Nanobody design against a Pseudomonadota EF-hand domain-containing protein

The site on this EF-hand domain-containing protein from Pseudomonadota is mostly loop, with aromatic rings scattered among acidic and small polar residues. A binder has to cover the rings while replacing the hydrogen bonds that nearby polar groups would otherwise make with water. All structures and outcomes here are computed, with a predicted interface standing in for an assay.

Target sequence: MKTYEGKRSIDGLLVTVDGRPLPEHYEVKQFTSWGFEWTYEGTSPQQLALAILYDHLGDKERAIRLSEPFMKKIVADMDNDWTLTAEEIDAALREIGRK

Starting nanobody: QVQLQESGGGLVQAGGSLRLSCAASGSISNILLMGWYRQAPGKEREFVATITSSGRTFYADSVKGRFTISRDNAKNTVYLQMNSLKPEDTAVYYCAVVQFDYEDGGSDTYYWGQGTQVTVSS

Modelled complex:
Amino acid sequence: MKTYEGKRSIDGLLVTVDGRPLPEHYEVKQFTSWGFEWTYEGTSPQQLALAILYDHLGDKERAIRLSEPFMKKIVADMDNDWTLTAEEIDAALREIGRK
Amino acid sequence: QVQLQESGGGLVQAGGSLRLSCAASGSISNILLMGWYRQAPGKEREFVATITSSGRTFYADSVKGRFTISRDNAKNTVYLQMNSLKPEDTAVYYCAVVQFDYEDGGSDTYYWGQGTQVTVSS
């Protein structure tokens, strides 16, 4: 079970997946050049949503399409330090998809 | 495009208070996040506090209960009220702002101030 973790640290924001740095995945879609952010709605938080969703789903098109609603539902509401499991991602995606 | 000017630093005795201000000027648009970071001599820059455009506030554990962040959206200014100061709070304090810049399709942009020195003596 993959676990994603974020910390607002000394030299910026550190995001990991199972202890390894999570790439921004700009090669999939670039929403910002300033890396990840969270706690608000914006393009850097959308970049984080994209990176998480691409790593979790393995599907570029789905990650891009779902990045905005996932950002608004999950990333914008994160605390400074957060954890997010694959199960929580799936639950969020089910709620987004029931529309 | 955005300039940040910090003020309010200085020398204060332990137990004292200071209020930092940071005014944003230049090409101001939608400021999404404002905050404070600090860097003590020989250490890396660390998070102190942030405030979102909706007013949510977040603090490093080391300052909770002693520091209060606030913002004045009309003046594009963020404040840090620092109470019960300790020698360990001695650092250069940097203002940071994230705003949405509309040019070239639009994106968030991070801006940093030049810093203001806070020195807390025993």
């Amino acid at each position: 079970m993959k676990t994603y973790e974020g910390k607002r640290s000394i030299d910026g924001l550190l995001v990991t997946v199972d202890g390894r740095p999570l790439p921004e995945h700009y090669e999939v879609k670039q929403f910002t050049s300033w890396g990840f952010e969270w706690t608000y709605e914006g393009t850097s938080p959308q970049q984080l949503a994209l990176a998480i969703l691409y790593d979790h789903l393995g599907d570029k098109e789905r990650a891009i399409r779902l990045s905005e609603p996932f950002m608004k539902k999950i990333v914008a509401d994160m605390d400074n330090d957060w954890t997010l499991t694959a199960e929580e991602i799936d639950a969020a995606l089910r709620e987004i998809g029931r529309k | 495009q955005v300039q940040l000017q910090e003020s309010g630093g200085g020398l204060v005795q332990a137990g004292g208070s200071l209020r930092l201000s940071c005014a944003a000027s230049g090409s101001i648009s939608n400021i999404l996040l404002m905050g404070w970071y600090r860097q003590a001599p020989g250490k890396e820059r660390e998070f102190v506090a942030t405030i979102t455009s909706s007013g949510r506030t977040f603090y490093a554990d080391s300052v909770k209960g002693r520091f209060t962040i606030s913002r004045d959206n009309a003046k594009n200014t963020v404040y840090l009220q620092m109470n019960s100061l300790k020698p360990e709070d001695t650092a250069v304090y940097y203002c940071a702002v994230v705003q949405f810049d509309y040019e070239d399709g639009g994106s968030d942009t991070y801006y940093w101030g030049q810093g203001t020195q806070v020195t807390v003596s025993s």

Numbering is sequential along each chain and follows no antibody scheme. Edits are always to the binder and are made on the parent, the best design so far.

Design 1. The edits, both in CDR3, are serine 107 to threonine and tyrosine 110 to arginine. Ser107 rests against target Thr32, while Tyr110 lies on target Trp34 and hydrogen-bonds to Glu37. With these edits, the binder is predicted to grip far better, and it becomes the parent. Thr107 hydrogen-bonds to target Thr43 and the Phe31 backbone. Arg110 gives up Glu37 but stays on Trp34, which binder Val98 now also touches. New polar anchors and a cation beside an aromatic ring may both help, though neither edit is tested alone.

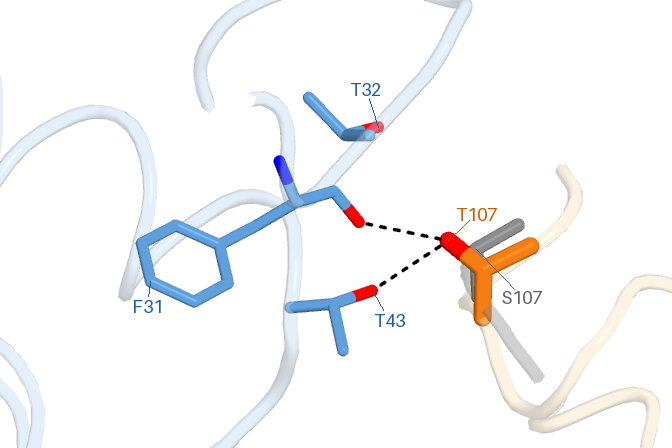
Serine 107 to threonine near target Phe31, Thr32 and Thr43, with the old side chain gray, the new one orange and target residues blue. In every panel, a dashed line is a polar contact in that particular model; the discussion ignores those that don't recur across predictions.

Design 2. Arginine 56 in CDR2 goes to phenylalanine, and valine 98 in CDR3 to methionine. Arg56 hydrogen-bonds to the backbone of target Thr39, Ala76 and Met78, and Val98 touches target Trp34 and Tyr40. This variant is predicted to bind far worse, so the parent stays. No reliable pose emerges. Phenylalanine cannot donate hydrogen bonds to backbone carbonyls, and methionine may crowd the rings.

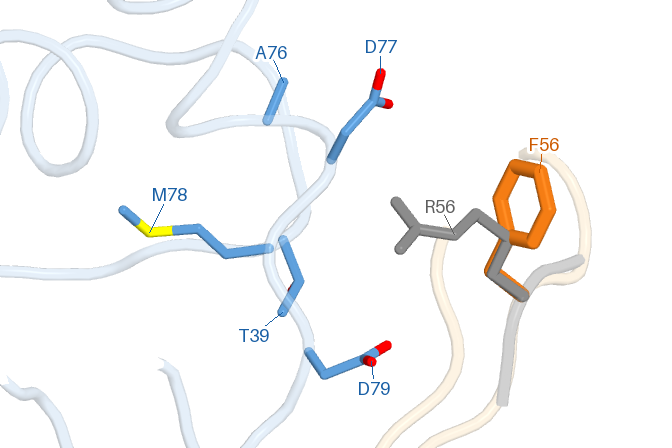
Arginine 56 to phenylalanine, overlaid on the parent's pose, near target Thr39, Ala76 and Met78.

Design 3. Phenylalanine 58 in CDR2 and threonine 107 each go to histidine. Phe58 sits against target Thr39 and Asn80, and Thr107 bonds to target Phe31 and Thr43. The pair likely disfavors complex formation strongly and is dropped. The binder's placement is uncertain. Histidine is more polar than phenylalanine and bulkier than threonine, so either site could suffer.

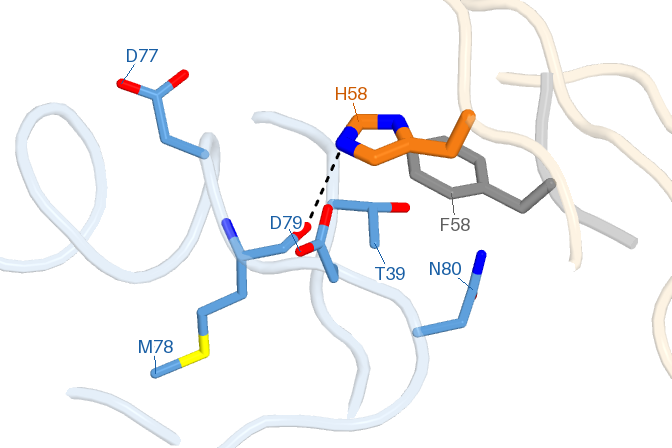
Phenylalanine 58 to histidine near target Thr39, Asp79 and Asn80.

Design 4. The edits are tyrosine 59 to asparagine, in CDR2, and arginine 110 to lysine. Tyr59 bonds through its backbone to target Asn80, and Arg110 lies on target Trp34. Predicted binding worsens sharply, and the parent stands. There is no trustworthy complex to inspect. Lysine keeps the charge but lacks the flat guanidinium group that suits a ring, while losing Tyr59 might shift the neighboring backbone.

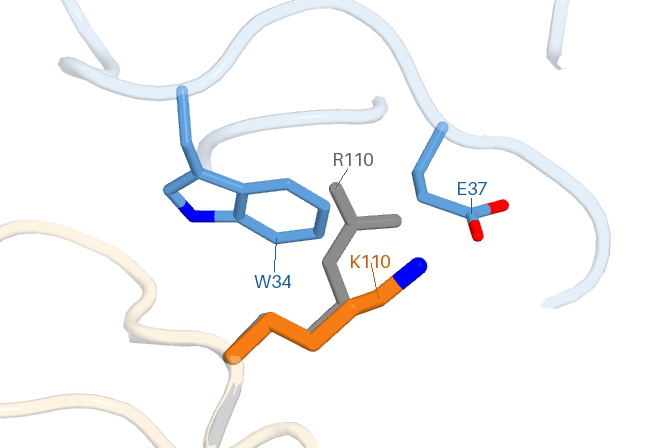
Arginine 110 to lysine, overlaid on the parent's pose, near target Trp34 and Glu37.

Design 5. Phenylalanine 58 goes to asparagine, and threonine 107 to serine. The old residues meet target Thr39 and Asn80, and target Phe31 and Thr43, respectively. Following these edits, the target is expected to be bound far more weakly than by the parent, which is kept. The pose is unresolved. Serine retains a hydroxyl, so the lost ring at 58 or the lost methyl at 107 may be the cause.

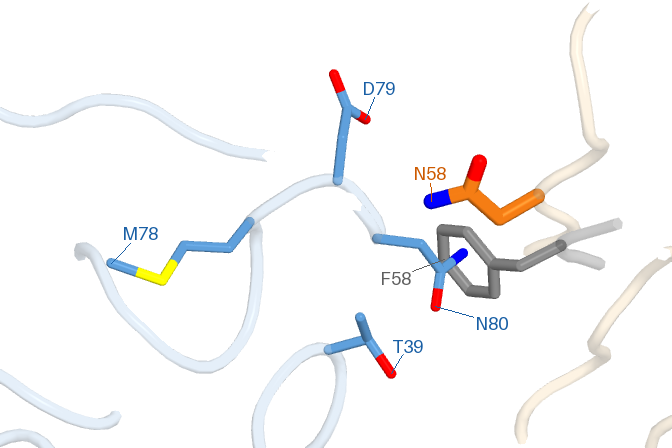
Phenylalanine 58 to asparagine near target Thr39 and Asn80.

Design 6. Leucine 32 in CDR1 goes to glutamine, and phenylalanine 58 to leucine. Leu32 touches target Tyr40, and Phe58 covers target Thr39 and Asn80. With this pair, the modelled grip is far worse, and both edits are discarded. The binder finds no dependable position. Glutamine probably makes a poorer cover for Tyr40, and leucine, though hydrophobic, lacks a flat face.

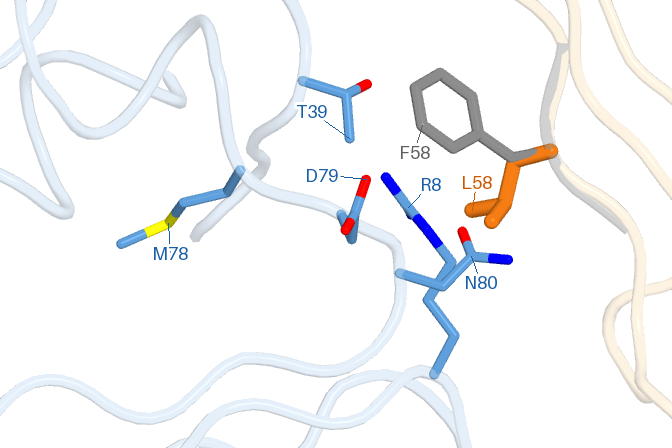
Phenylalanine 58 to leucine, overlaid on the parent's pose, near target Arg8, Thr39 and Asn80.

Design 7. The edits are arginine 56 to methionine and phenylalanine 58 to tyrosine. Arg56 bonds to the target backbone at Thr39, Ala76 and Met78, next to the Phe58 contact with Thr39 and Asn80. The prediction for this variant is much weaker binding, so the parent remains. No convincing pose results. Methionine offers length without hydrogen-bond donors, and the tyrosine hydroxyl may not fit.

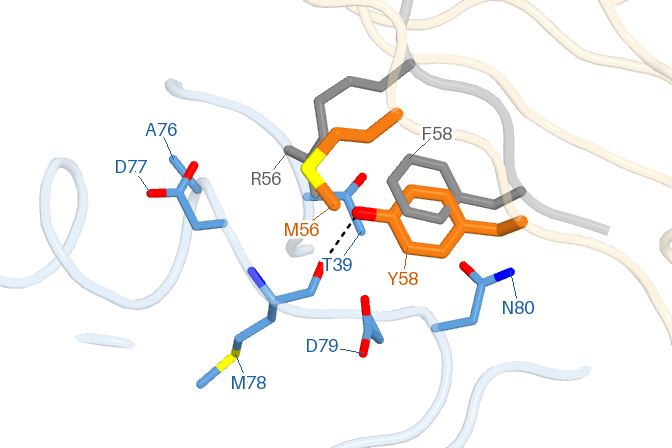
Arginine 56 to methionine and phenylalanine 58 to tyrosine near target Thr39, Ala76, Met78 and Asn80.

Design 8. Phenylalanine 58 goes to serine, and tyrosine 59 to arginine. Both old residues meet target Asn80, and Phe58 also reaches Thr39. These edits likely disfavor complex formation heavily and are not kept. The arrangement of the chains is uncertain. Removing adjacent rings plausibly costs both interface surface and local support for CDR2.

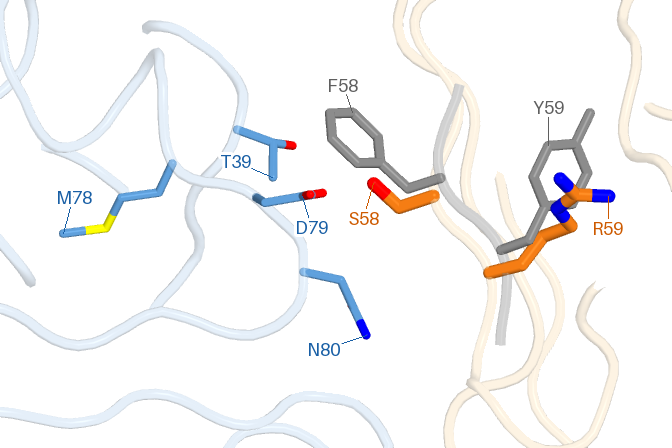
Phenylalanine 58 to serine and tyrosine 59 to arginine near target Thr39 and Asn80.

Design 9. The edits are phenylalanine 58 to tyrosine and, in CDR3, aspartate 108 to glutamate. Phe58 touches target Thr39 and Asn80. Asp108 nestles against target Trp34, Gly42 and Thr43, with hydrogen bonds to Trp34, Thr43 and Ser44. Computed binding worsens greatly, and the parent is unchanged. The pose cannot be trusted. Thr43 and Ser44 lie at the start of a helix, where exposed backbone NH groups suit a carboxylate. Glutamate may overshoot them, although Tyr58 could also be responsible.

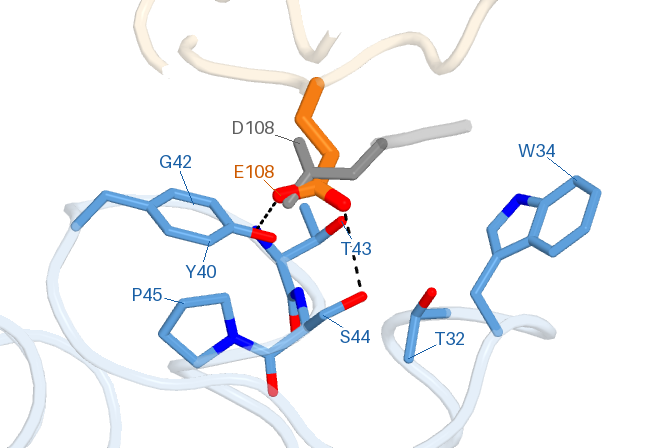
Aspartate 108 to glutamate near target Trp34, Thr43 and Ser44.

Design 10. Threonine 57 in CDR2 and threonine 109 in CDR3 each go to isoleucine. Thr57 has no consistent target contact, and Thr109 only grazes target Trp34. After these edits, the target is expected to be held far less well than by the parent, which carries on. No credible pose appears, and such slight original contacts do not explain the loss.

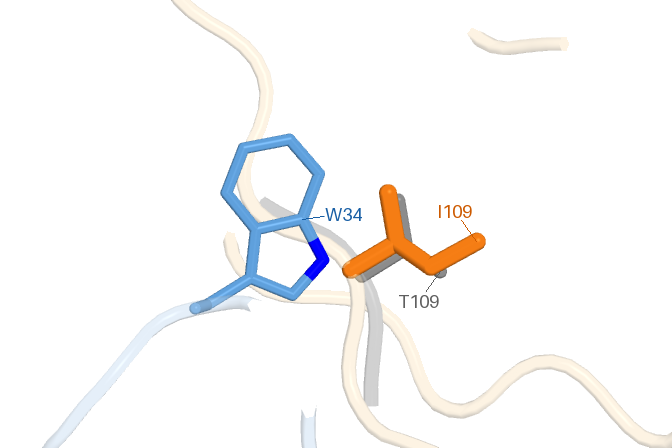
Threonine 109 to isoleucine near target Trp34.

Design 11. Phenylalanine 58 goes to histidine, and phenylalanine 100 in CDR3 to methionine. Phe58 lies on target Thr39 and Asn80, and Phe100 on target Thr43. With these edits, the binder is predicted to grip far worse and is set aside. His58 keeps the old contacts and adds target Asp79, but Met100 only brushes Gly42 and Thr43. Binder Asp108 gains bonds to Tyr40 and Ser44 while leaving Gly42. Poorer nonpolar cover may outweigh those gains.

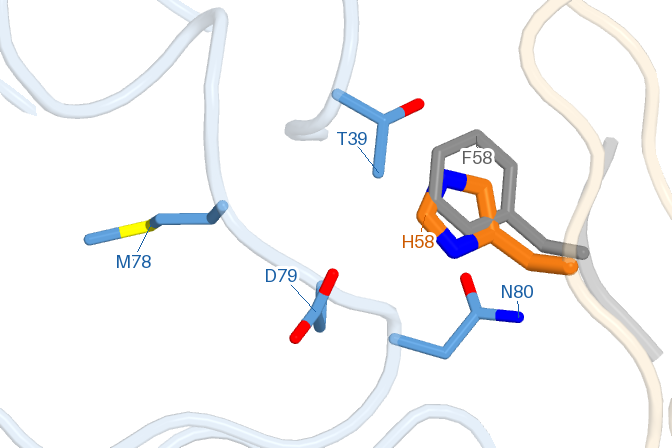
Phenylalanine 58 to histidine beside target Thr39, Asp79 and Asn80.

Design 12. The edits are phenylalanine 58 to isoleucine and aspartate 108 to tyrosine. Phe58 contacts target Thr39 and Asn80, while Asp108 bonds to target Trp34, Thr43 and Ser44. This variant is expected to bind far worse, so the parent is retained. Its docking is unreliable. Tyrosine is probably too large for the helix start and lacks the charge, and isoleucine replaces a flat ring with a branched chain.

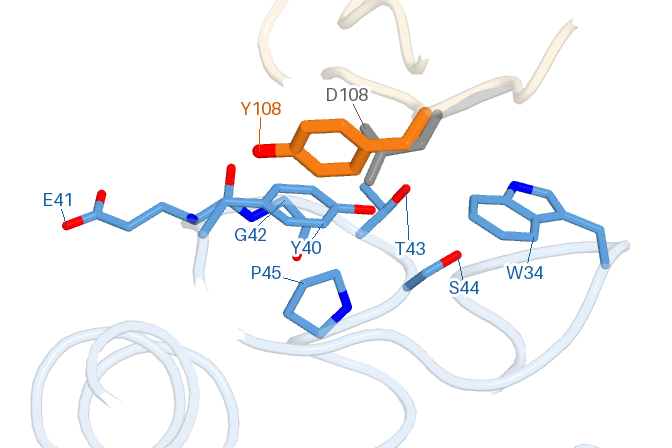
Aspartate 108 to tyrosine, overlaid on the parent's pose, near target Trp34, Tyr40, Thr43 and Ser44.

Design 13. In CDR2, threonine 52 goes to asparagine and serine 54 to lysine. Thr52 skims target Thr39, and Ser54 has no lasting contact. The pair likely favors complex formation, and this design becomes the parent. Asn52 hydrogen-bonds to the Thr39 backbone, and Lys54 lightly touches target Glu41. Binder Arg56 trades its earlier bonds for a salt bridge to Asp79 and a bond to the Asp77 backbone, while framework Glu46 meets target Ile10. The amide seems to take over at Thr39, freeing Arg56, and the added positive charge may suit this acidic patch.

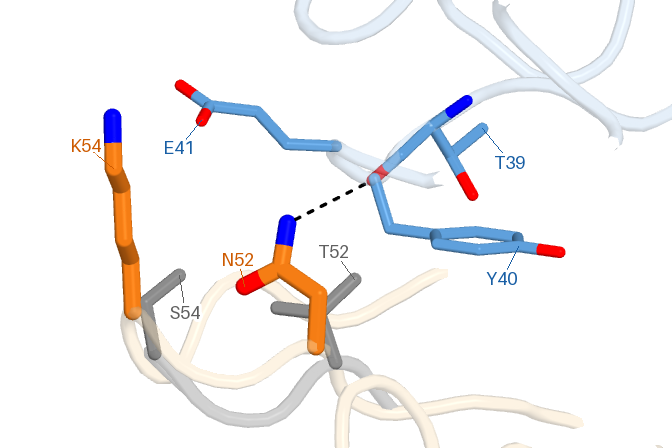
Threonine 52 to asparagine and serine 54 to lysine near target Thr39, Tyr40 and Glu41.

Design 14. The edits are arginine 56 to lysine and phenylalanine 58 to histidine. Arg56 engages target Asp77 and Asp79, and Phe58 rests on target Thr39. Predicted binding worsens markedly, and design 13 stays the parent. Lys56 only grazes Asp77 and makes no salt bridge. His58 touches Thr39, Asp79 and Asn80, but binder Tyr59 loses its bond to Asn80. Charge alone may not replace arginine's reach and geometry, though His58 could share the blame.

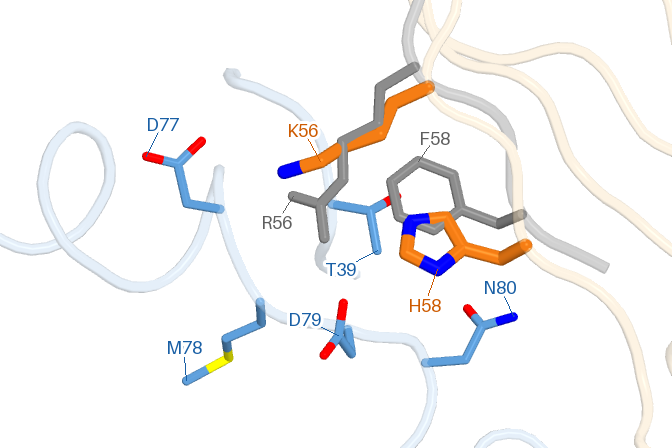
Arginine 56 to lysine and phenylalanine 58 to histidine near target Thr39, Asp77, Asp79 and Asn80.

Design 15. Serine 53 in CDR2 goes to aspartate, and threonine 109 to glutamine. Ser53 makes no regular contact, and Thr109 just brushes target Trp34. Following these edits, the target is predicted to be bound better than by the parent, and both are carried forward. Asp53 remains without a steady partner, while Gln109 hydrogen-bonds to target Ser33. Binder Asp108 adds bonds to Trp34 and Ser44 and contact with Tyr40, although the Arg56 bond to Asp77, the Thr107 bond to Phe31 and the Glu46 contact with Ile10 lapse. The longer amide may help seat CDR3, but an indirect effect of Asp53 is possible.

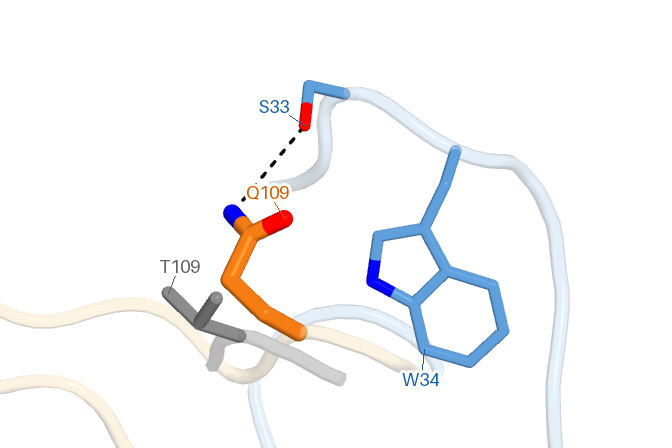
Threonine 109 to glutamine near target Ser33 and Trp34.

Design 16. Leucine 33 in CDR1 goes to methionine, and aspartate 108 to glycine. Leu33 touches target Tyr40, and Asp108 bonds to target Trp34, Tyr40, Thr43 and Ser44. With this pair, the predicted grip is far worse, and the edits are dropped. No pose is dependable. Glycine removes the carboxylate and may loosen CDR3, while the effect of Met33 cannot be separated out.

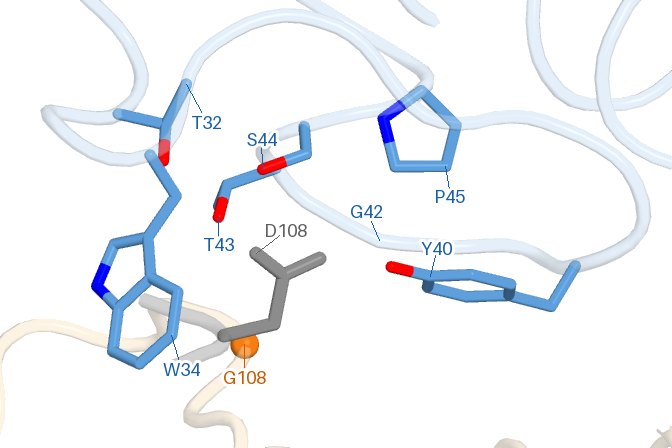
Aspartate 108 to glycine near target Trp34, Tyr40, Thr43 and Ser44.

The best overall is design 15, which carries Asn52, Asp53, Lys54, Thr107, Gln109 and Arg110. It has a confidently modelled interface and is predicted to bind far better than the start.

Final nanobody: QVQLQESGGGLVQAGGSLRLSCAASGSISNILLMGWYRQAPGKEREFVATINDKGRTFYADSVKGRFTISRDNAKNTVYLQMNSLKPEDTAVYYCAVVQFDYEDGGTDQRYWGQGTQVTVSS

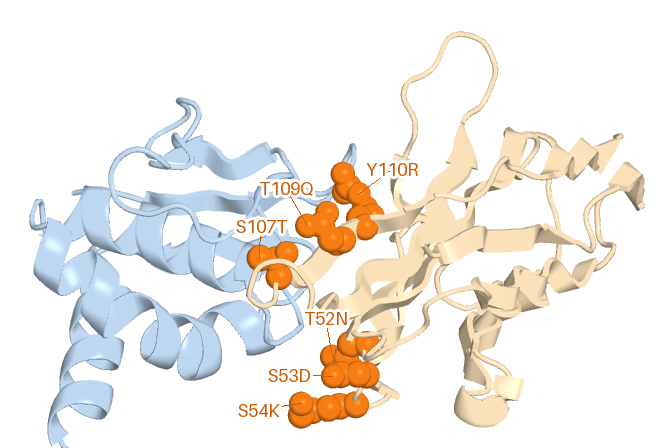
The final complex, with the target pale blue, the binder pale orange and side chains that differ from the start as orange spheres.

The predictions favor a short carboxylate at binder position 108, facing target Thr43 and Ser44, with nonpolar cover nearby: Leu32 and Leu33 on target Tyr40, and Val98 on Tyr40 and Trp34. They favor Arg110 against target Trp34 and Asp11, and amides at 52 and 109 to bond with the target's Thr39 backbone and Ser33. Phe58 covers target Thr39 and Asn80, with the Tyr59 backbone bonding to Asn80. In the framework, Phe47 meets target Arg8 and Asn80, and Glu44 meets Ile10.

Every edit comes paired, so advice on single positions is an inference. Still, all designs that replace Phe58 or Asp108 are predicted to bind far worse, even with close analogues. The same holds for replacing Arg56 or Thr107, although neither is a clear contact in the final model. The predictions favor leaving these residues alone, avoiding lysine in place of the contacting arginines, and adding polar reach where a side chain falls just short of the target.